# A helical minibinder against TfoX

The starting design is a 71-residue helical minibinder that lays its third helix across competence protein TfoX from Petrocella. The target sequence may represent a single domain of that protein.

Target: MRVSNLVNIGPKLESLLNEVGIHEAEKLREIGSVEATYLLYQKDKDCMDKLFALEGAIRGVRWHNIQHEEKIRLKQSFDERCMNMNG

Starting design: NNFTEEEVEEFVDLEELLEDGMSDRELDRYAERILEDFAFMALLFGISRREYENFERNLRRLIRRIKRRRQ

Predicted complex (target, then binder):
């Protein structure tokens, strides 16, 4: 199943994911939202705000329905990912 | 990030909005929820007030366009 069949993912985000080797929903689920966002972020720092769209796509929910507490934890995990790869 | 009209359309999934069949009133409520959730995301990611205003402007243009198509 193409990633653009998932909620929150349209043609533009699909194109970005394809550039980092993510073409199918199963691959996105395997990699996870934090790592997928990090791969995009390495190419374009403005992509860090795709984190919730990608997490929602994996869960099958619209990004704005992710609870605020969980958005905070996801953002913290993303920040930690960025710090660990700088080493 | 400028949150251009095309980016807003993808961010809110324009095709799903068109298929949902929301009334004008439901669509306005939906837009307000999106803006509230986007404001929270803007706090988390440090999105500027200018970028937020671009998002809001383009979301409202999109909502007006959807309402027009239903008439």
């Amino acid at each position: 199943m193409r990633v653009s069949n998932l909620v929150n993912i349209g043609p533009k985000l699909e194109s970005l994911l394809n550039e980092v080797g993510i073409h199918e929903a199963e691959k996105l689920r395997e990699i996870g939202s934090v790592e997928a966002t990090y791969l995009l972020y390495q190419k374009d720092k403005d992509c860090m705000d795709k984190l919730f769209a990608l997490e929602g796509a994996i869960r099958g929910v619209r990004w704005h329905n992710i609870q605020h507490e969980e958005k905070i934890r996801l953002k913290q995990s993303f920040d930690e990912r960025c710090m660990n790869m700088n080493g | 990030n400028n949150f251009t009209e095309e980016e807003v359309e993808e961010f809110v999934d324009l095709e799903e909005l068109l298929e949902d069949g929301m009334s004008d009133r439901e669509l306005d409520r939906y837009a307000e929820r999106i803006l509230e959730d986007f404001a929270f995301m803007a706090l988390l990611f440090g999105i500027s007030r200018r970028e937020y205003e671009n998002f809001e402007r383009n979301l409202r243009r999109l909502i007006r366009r959807i309402k027009r198509r239903r008439q």

Along binder helix 3, F40, M41, L44 and F45 cover a patch that includes target M48, L51, F52 and I72, while binder Y30, I34 and D37 gather around target H64. From helix 1, E10 hydrogen-bonds to the target backbone near K12, and F11 rests against target W63. Helix 2 forms salt bridges with target R62, and the binder's N-terminus meets target D46 and D49.

All structures and binding outcomes described here are computed predictions, not measurements. Each design makes a substitution in the template, the best binder so far.

## Helix 3 and the N-terminus

F45H, in helix 3, makes predicted binding much weaker. The phenylalanine lies among target M48, D49, L51, F52 and K75, whereas the histidine design cannot be placed reliably on the target. A smaller, polar ring is probably a poor match for this largely hydrophobic site.

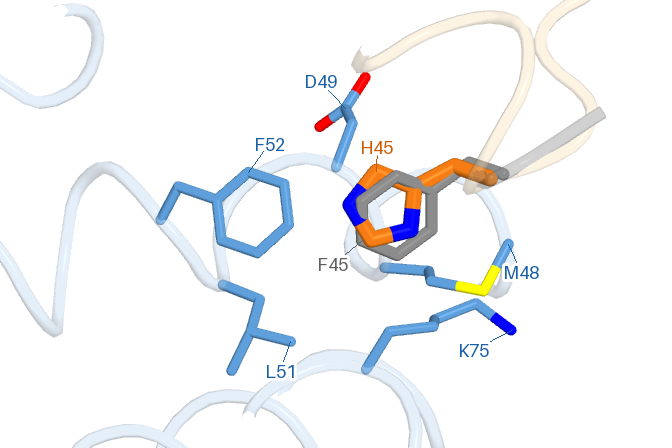
F45H beside target M48, L51, F52 and K75, with the old side chain in gray, the new one in orange and target residues in blue. Each close-up shows one of several predicted models, with close polar atoms joined by dashes; only those that persist from model to model count as bonds in the text.

D37E, in the same helix, is predicted to be beneficial. Glutamate keeps the aspartate's contacts with target W63 and H64, and adds a hydrogen bond to H68 and a salt bridge to K71. The extra methylene appears to bring the carboxylate within reach of these partners, outweighing the loss of some hydrogen bonds from binder N1 and E10. This design becomes the template.

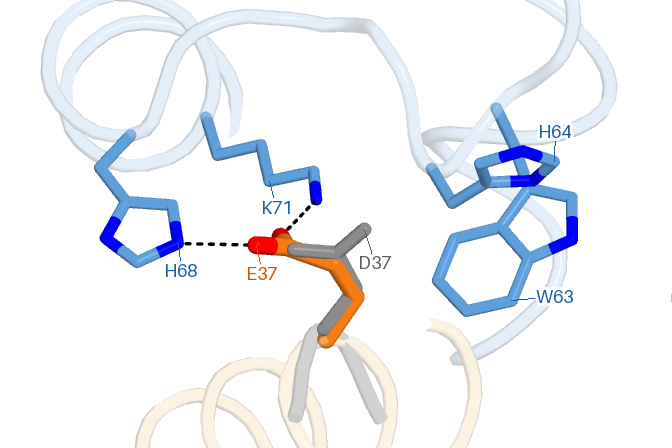
D37E with target W63, H64, H68 and K71.

At the N-terminus, N1H is predicted to be neutral. Both residues touch and hydrogen-bond to target D46, which suggests an even exchange. The template keeps N1.

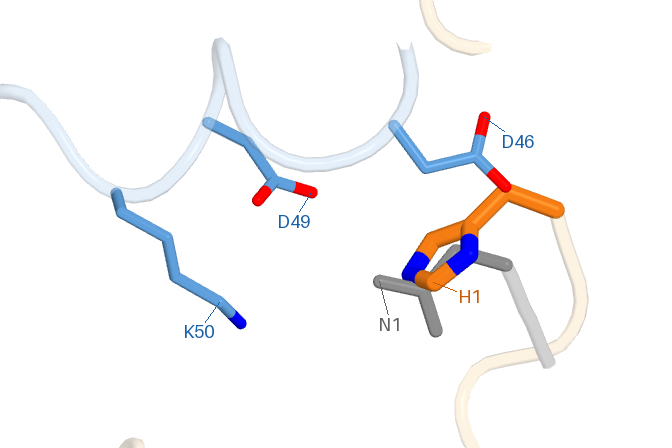
N1H near target D46, D49 and K50.

The predicted effect of E37A is strongly negative. Alanine lacks the carboxylate that engages target H68 and K71 and has little surface to offer W63 and H64. No dependable binding mode emerges, suggesting that this side chain helps to position helix 3.

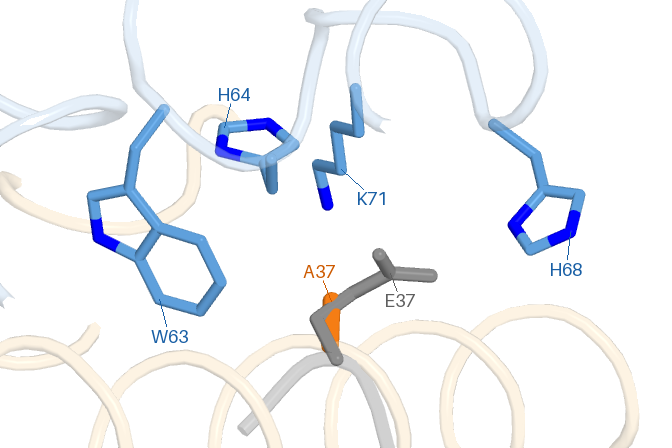
E37A alongside target W63, H64, H68 and K71.

With M41F, one turn further along, predicted binding is much weaker. Either side chain contacts target D49 and F52, so the partners alone do not explain the result. A rigid ring may fit less well than flexible methionine, and binder F3 also loses its contact with target D49.

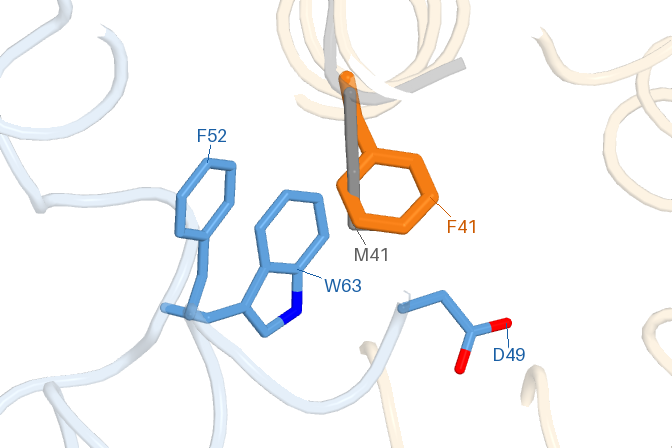
M41F with target D49, F52 and W63.

## The surfaces around target D49 and W63

I47W, in the loop after helix 3, is predicted to be highly deleterious. Isoleucine only grazes target D49, while tryptophan presses against it, and binder E10 and M41 gain contacts too. These gains do not account for the outcome, although the bulky indole may strain the loop. More contact need not mean a better fit.

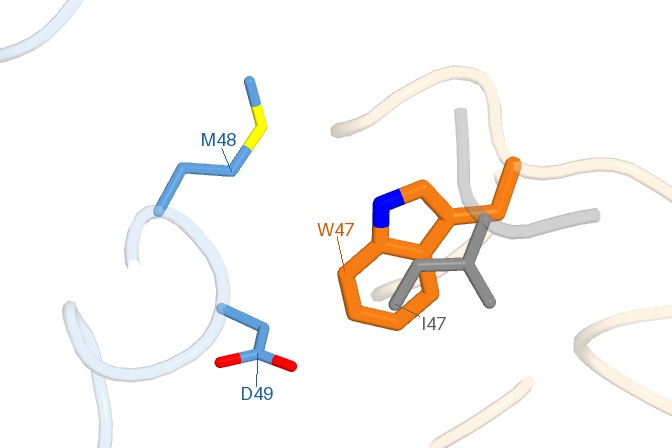
I47W beside target M48 and D49.

Back in helix 3, E37Y has a large negative predicted effect. The glutamate's links to target H68 and K71 give way to a complex with no well-defined arrangement. Since both small alanine and large tyrosine fare badly, the missing negative charge is a plausible common cause.

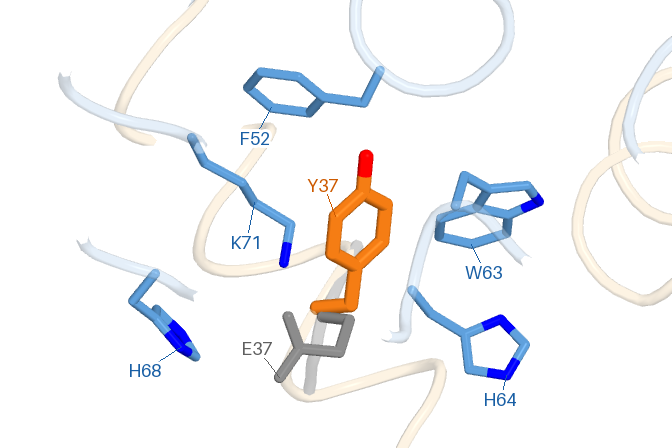
E37Y among target F52, W63, H64, H68 and K71.

F3N, in the N-terminal loop, leaves predicted binding about the same. Phenylalanine leans on target D49, whereas asparagine finds no lasting partner. The contact between a nonpolar ring and this acidic residue evidently adds little, and the template is unchanged.

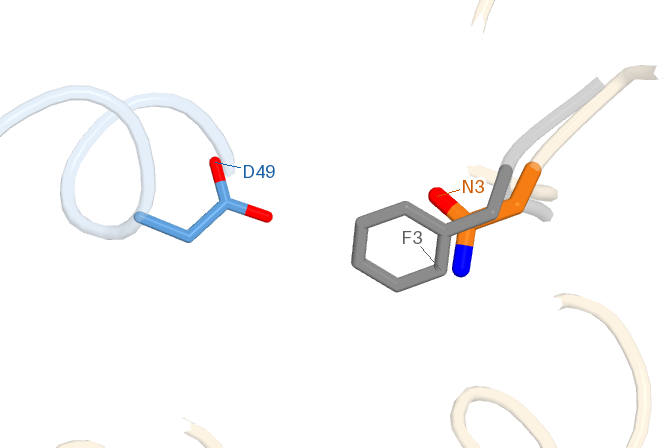
F3N near target D49.

F3Y, at the same position, makes predicted binding stronger. Tyrosine preserves the contact with target D49 and adds a hydrogen bond to it, although binder N1 loses its backbone hydrogen bond with target D46. The ring probably holds its hydroxyl where the shorter asparagine cannot reach. The template now carries F3Y/D37E.

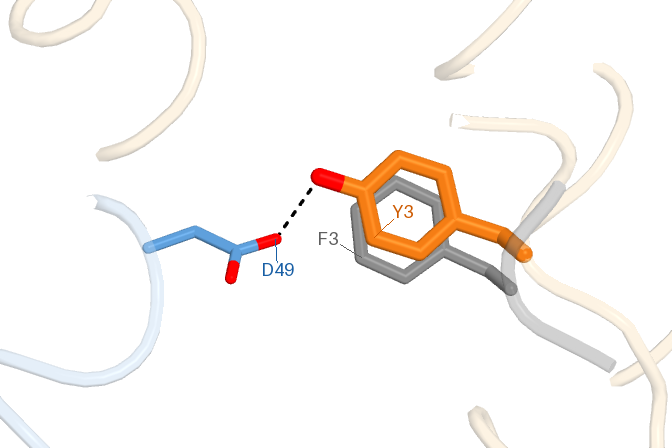
F3Y near target D49.

## Helix 1 and target K12

E6D is predicted to be neutral. Glutamate lies against target K12 and forms a salt bridge with it, while aspartate scarcely reaches the lysine. The ion pair seems to contribute little, as is common where water competes for the charges. E6 stays in the template.

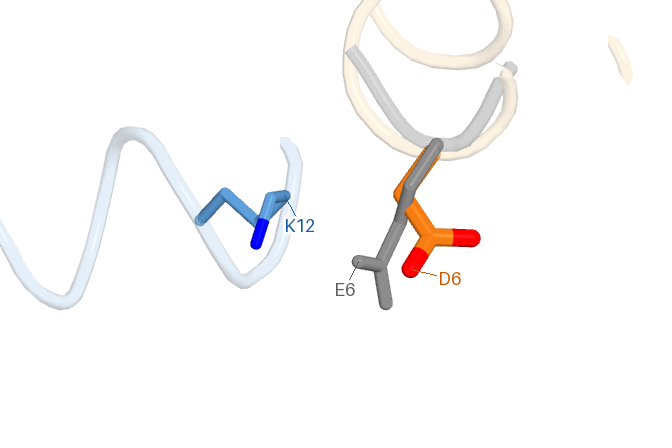
E6D beside target K12.

The predicted effect of E10D, the same shortening one turn later, is negative. Glutamate sits against target G10 and K12 and hydrogen-bonds to the backbone of K12 and L13, but aspartate retains only a glancing contact with K12. Backbone amides cannot move toward a partner as a lysine side chain can, which may be why length matters more here.

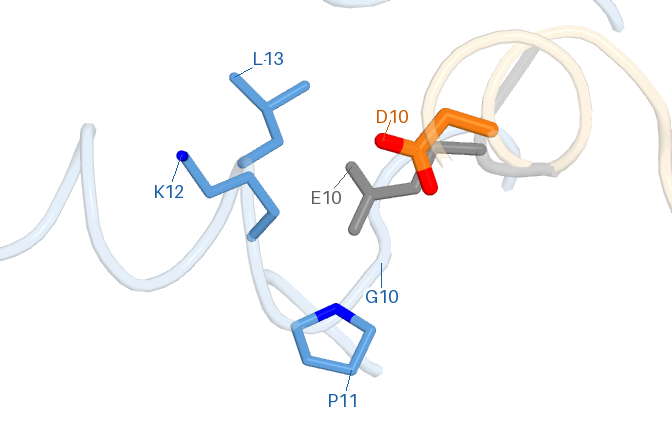
E10D with target G10, P11, K12 and L13.

## Helices 3 and 4

I34M, in helix 3, weakens predicted binding. Methionine touches target W63 and H64 just as isoleucine does, so the contacts offer no clear explanation. The branched, less flexible isoleucine may provide a firmer surface for these rings.

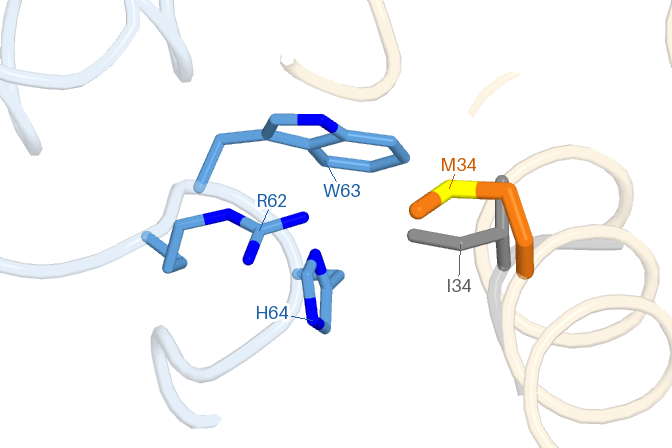
I34M alongside target R62, W63 and H64.

In helix 4, I66A has essentially no predicted effect. Neither residue makes persistent contact with the target, consistent with a position away from the interface. The substitution is not carried forward.

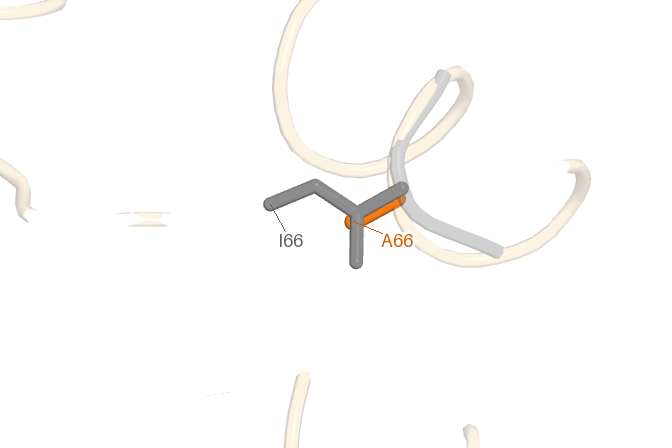
I66A, with no target residue close enough to be drawn.

R33N, in helix 3, is predicted to be neutral. Arginine lies along target H64 and hydrogen-bonds to N65, whereas asparagine hydrogen-bonds to H64. The new polar interaction may compensate for the old, or the position may simply matter little. The template retains R33.

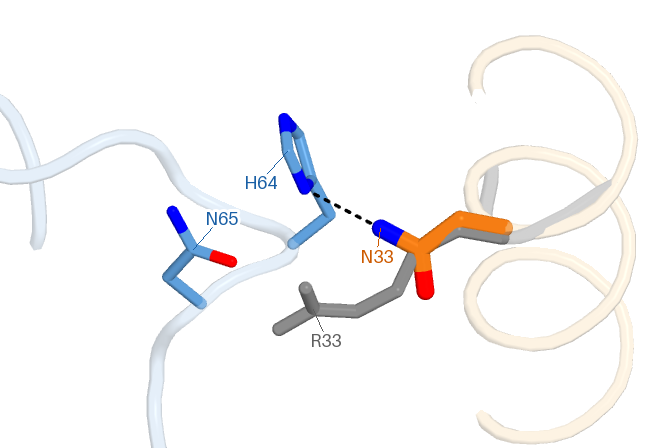
R33N beside target H64 and N65.

With L44E, near the end of that helix, predicted binding is weaker. Leucine nestles against target F52, K71 and K75, and glutamate keeps only the backbone hydrogen bond with K75. No salt bridge forms despite the nearby lysines. At this spot their hydrocarbon stems probably join F52 in presenting a nonpolar surface.

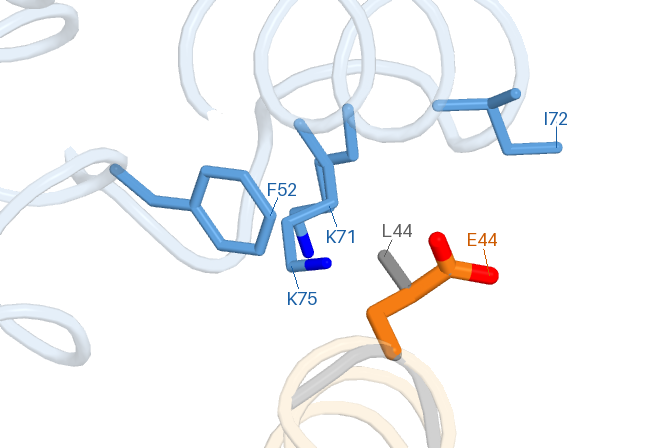
L44E with target F52, K71, I72 and K75.

F38L, in the middle of helix 3, is predicted to be deleterious. Both side chains merely brush target W63, so direct contact does not explain the difference. Elsewhere, binder D13 loses its salt bridge to target R62 while binder N1 and E10 gain hydrogen bonds. The phenylalanine may help to set the binder's own shape.

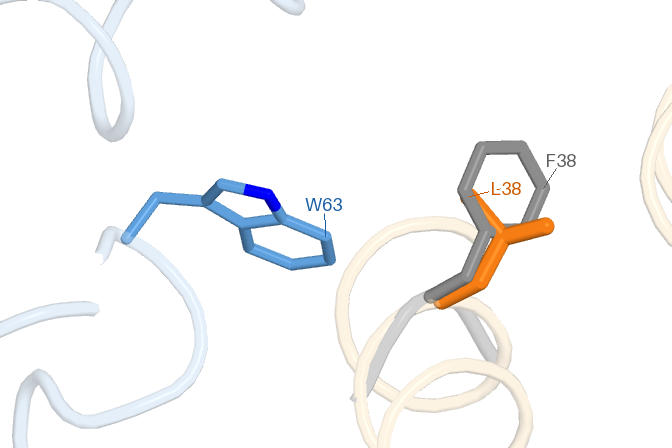
F38L near target W63.

E37D, which restores the starting residue, has a negative predicted effect. Aspartate still meets target W63 and H64 but gives up the hydrogen bond to H68 and the salt bridge to K71, and binder I34 loses contact with target W63. The reversal supports the inference that this position needs reach as well as charge.

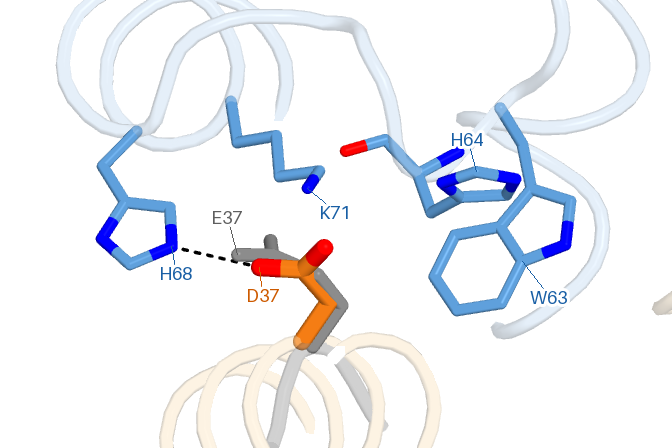
E37D with target W63, H64, H68 and K71.

## The interface as a whole

The best design is F3Y/D37E. Its predicted binding is much stronger than that of the starting design, and its interface is modelled with confidence.

Final design: NNYTEEEVEEFVDLEELLEDGMSDRELDRYAERILEEFAFMALLFGISRREYENFERNLRRLIRRIKRRRQ

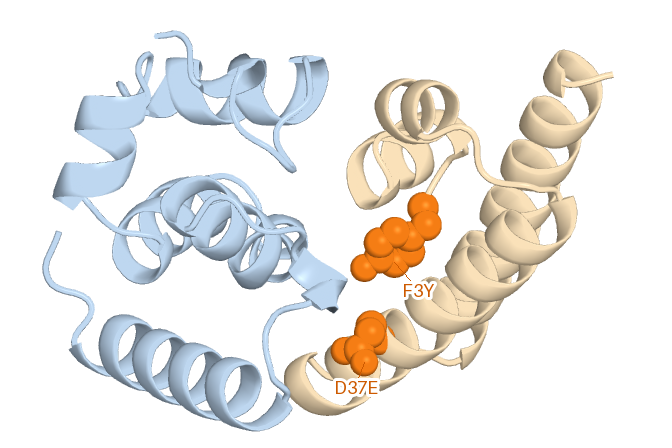
The final complex, with the target in pale blue, the binder in pale orange and the substituted side chains Y3 and E37 as orange spheres.

The predictions favor a nonpolar face on helix 3 that covers target F52 and its neighbors, with methionine at binder position 41, leucine at 44 and phenylalanine at 45. Binder F40 extends this face but is not tested by substitution. Nearer target W63, isoleucine is preferred to methionine at binder position 34, and phenylalanine to leucine at 38.

Around this face, they favor polar side chains long enough to reach their partners: glutamate at 37 for target H68 and K71, glutamate at 10 for the backbone of target K12 and L13, and tyrosine at 3 for target D49. Binder positions 1, 6, 33 and 66 tolerate the one alternative tried at each.

The changes to avoid, according to the predictions, are polar replacements at 44 and 45, larger aromatic side chains at 41 and 47, shorter acids at 10 and 37, and removal of the negative charge at 37.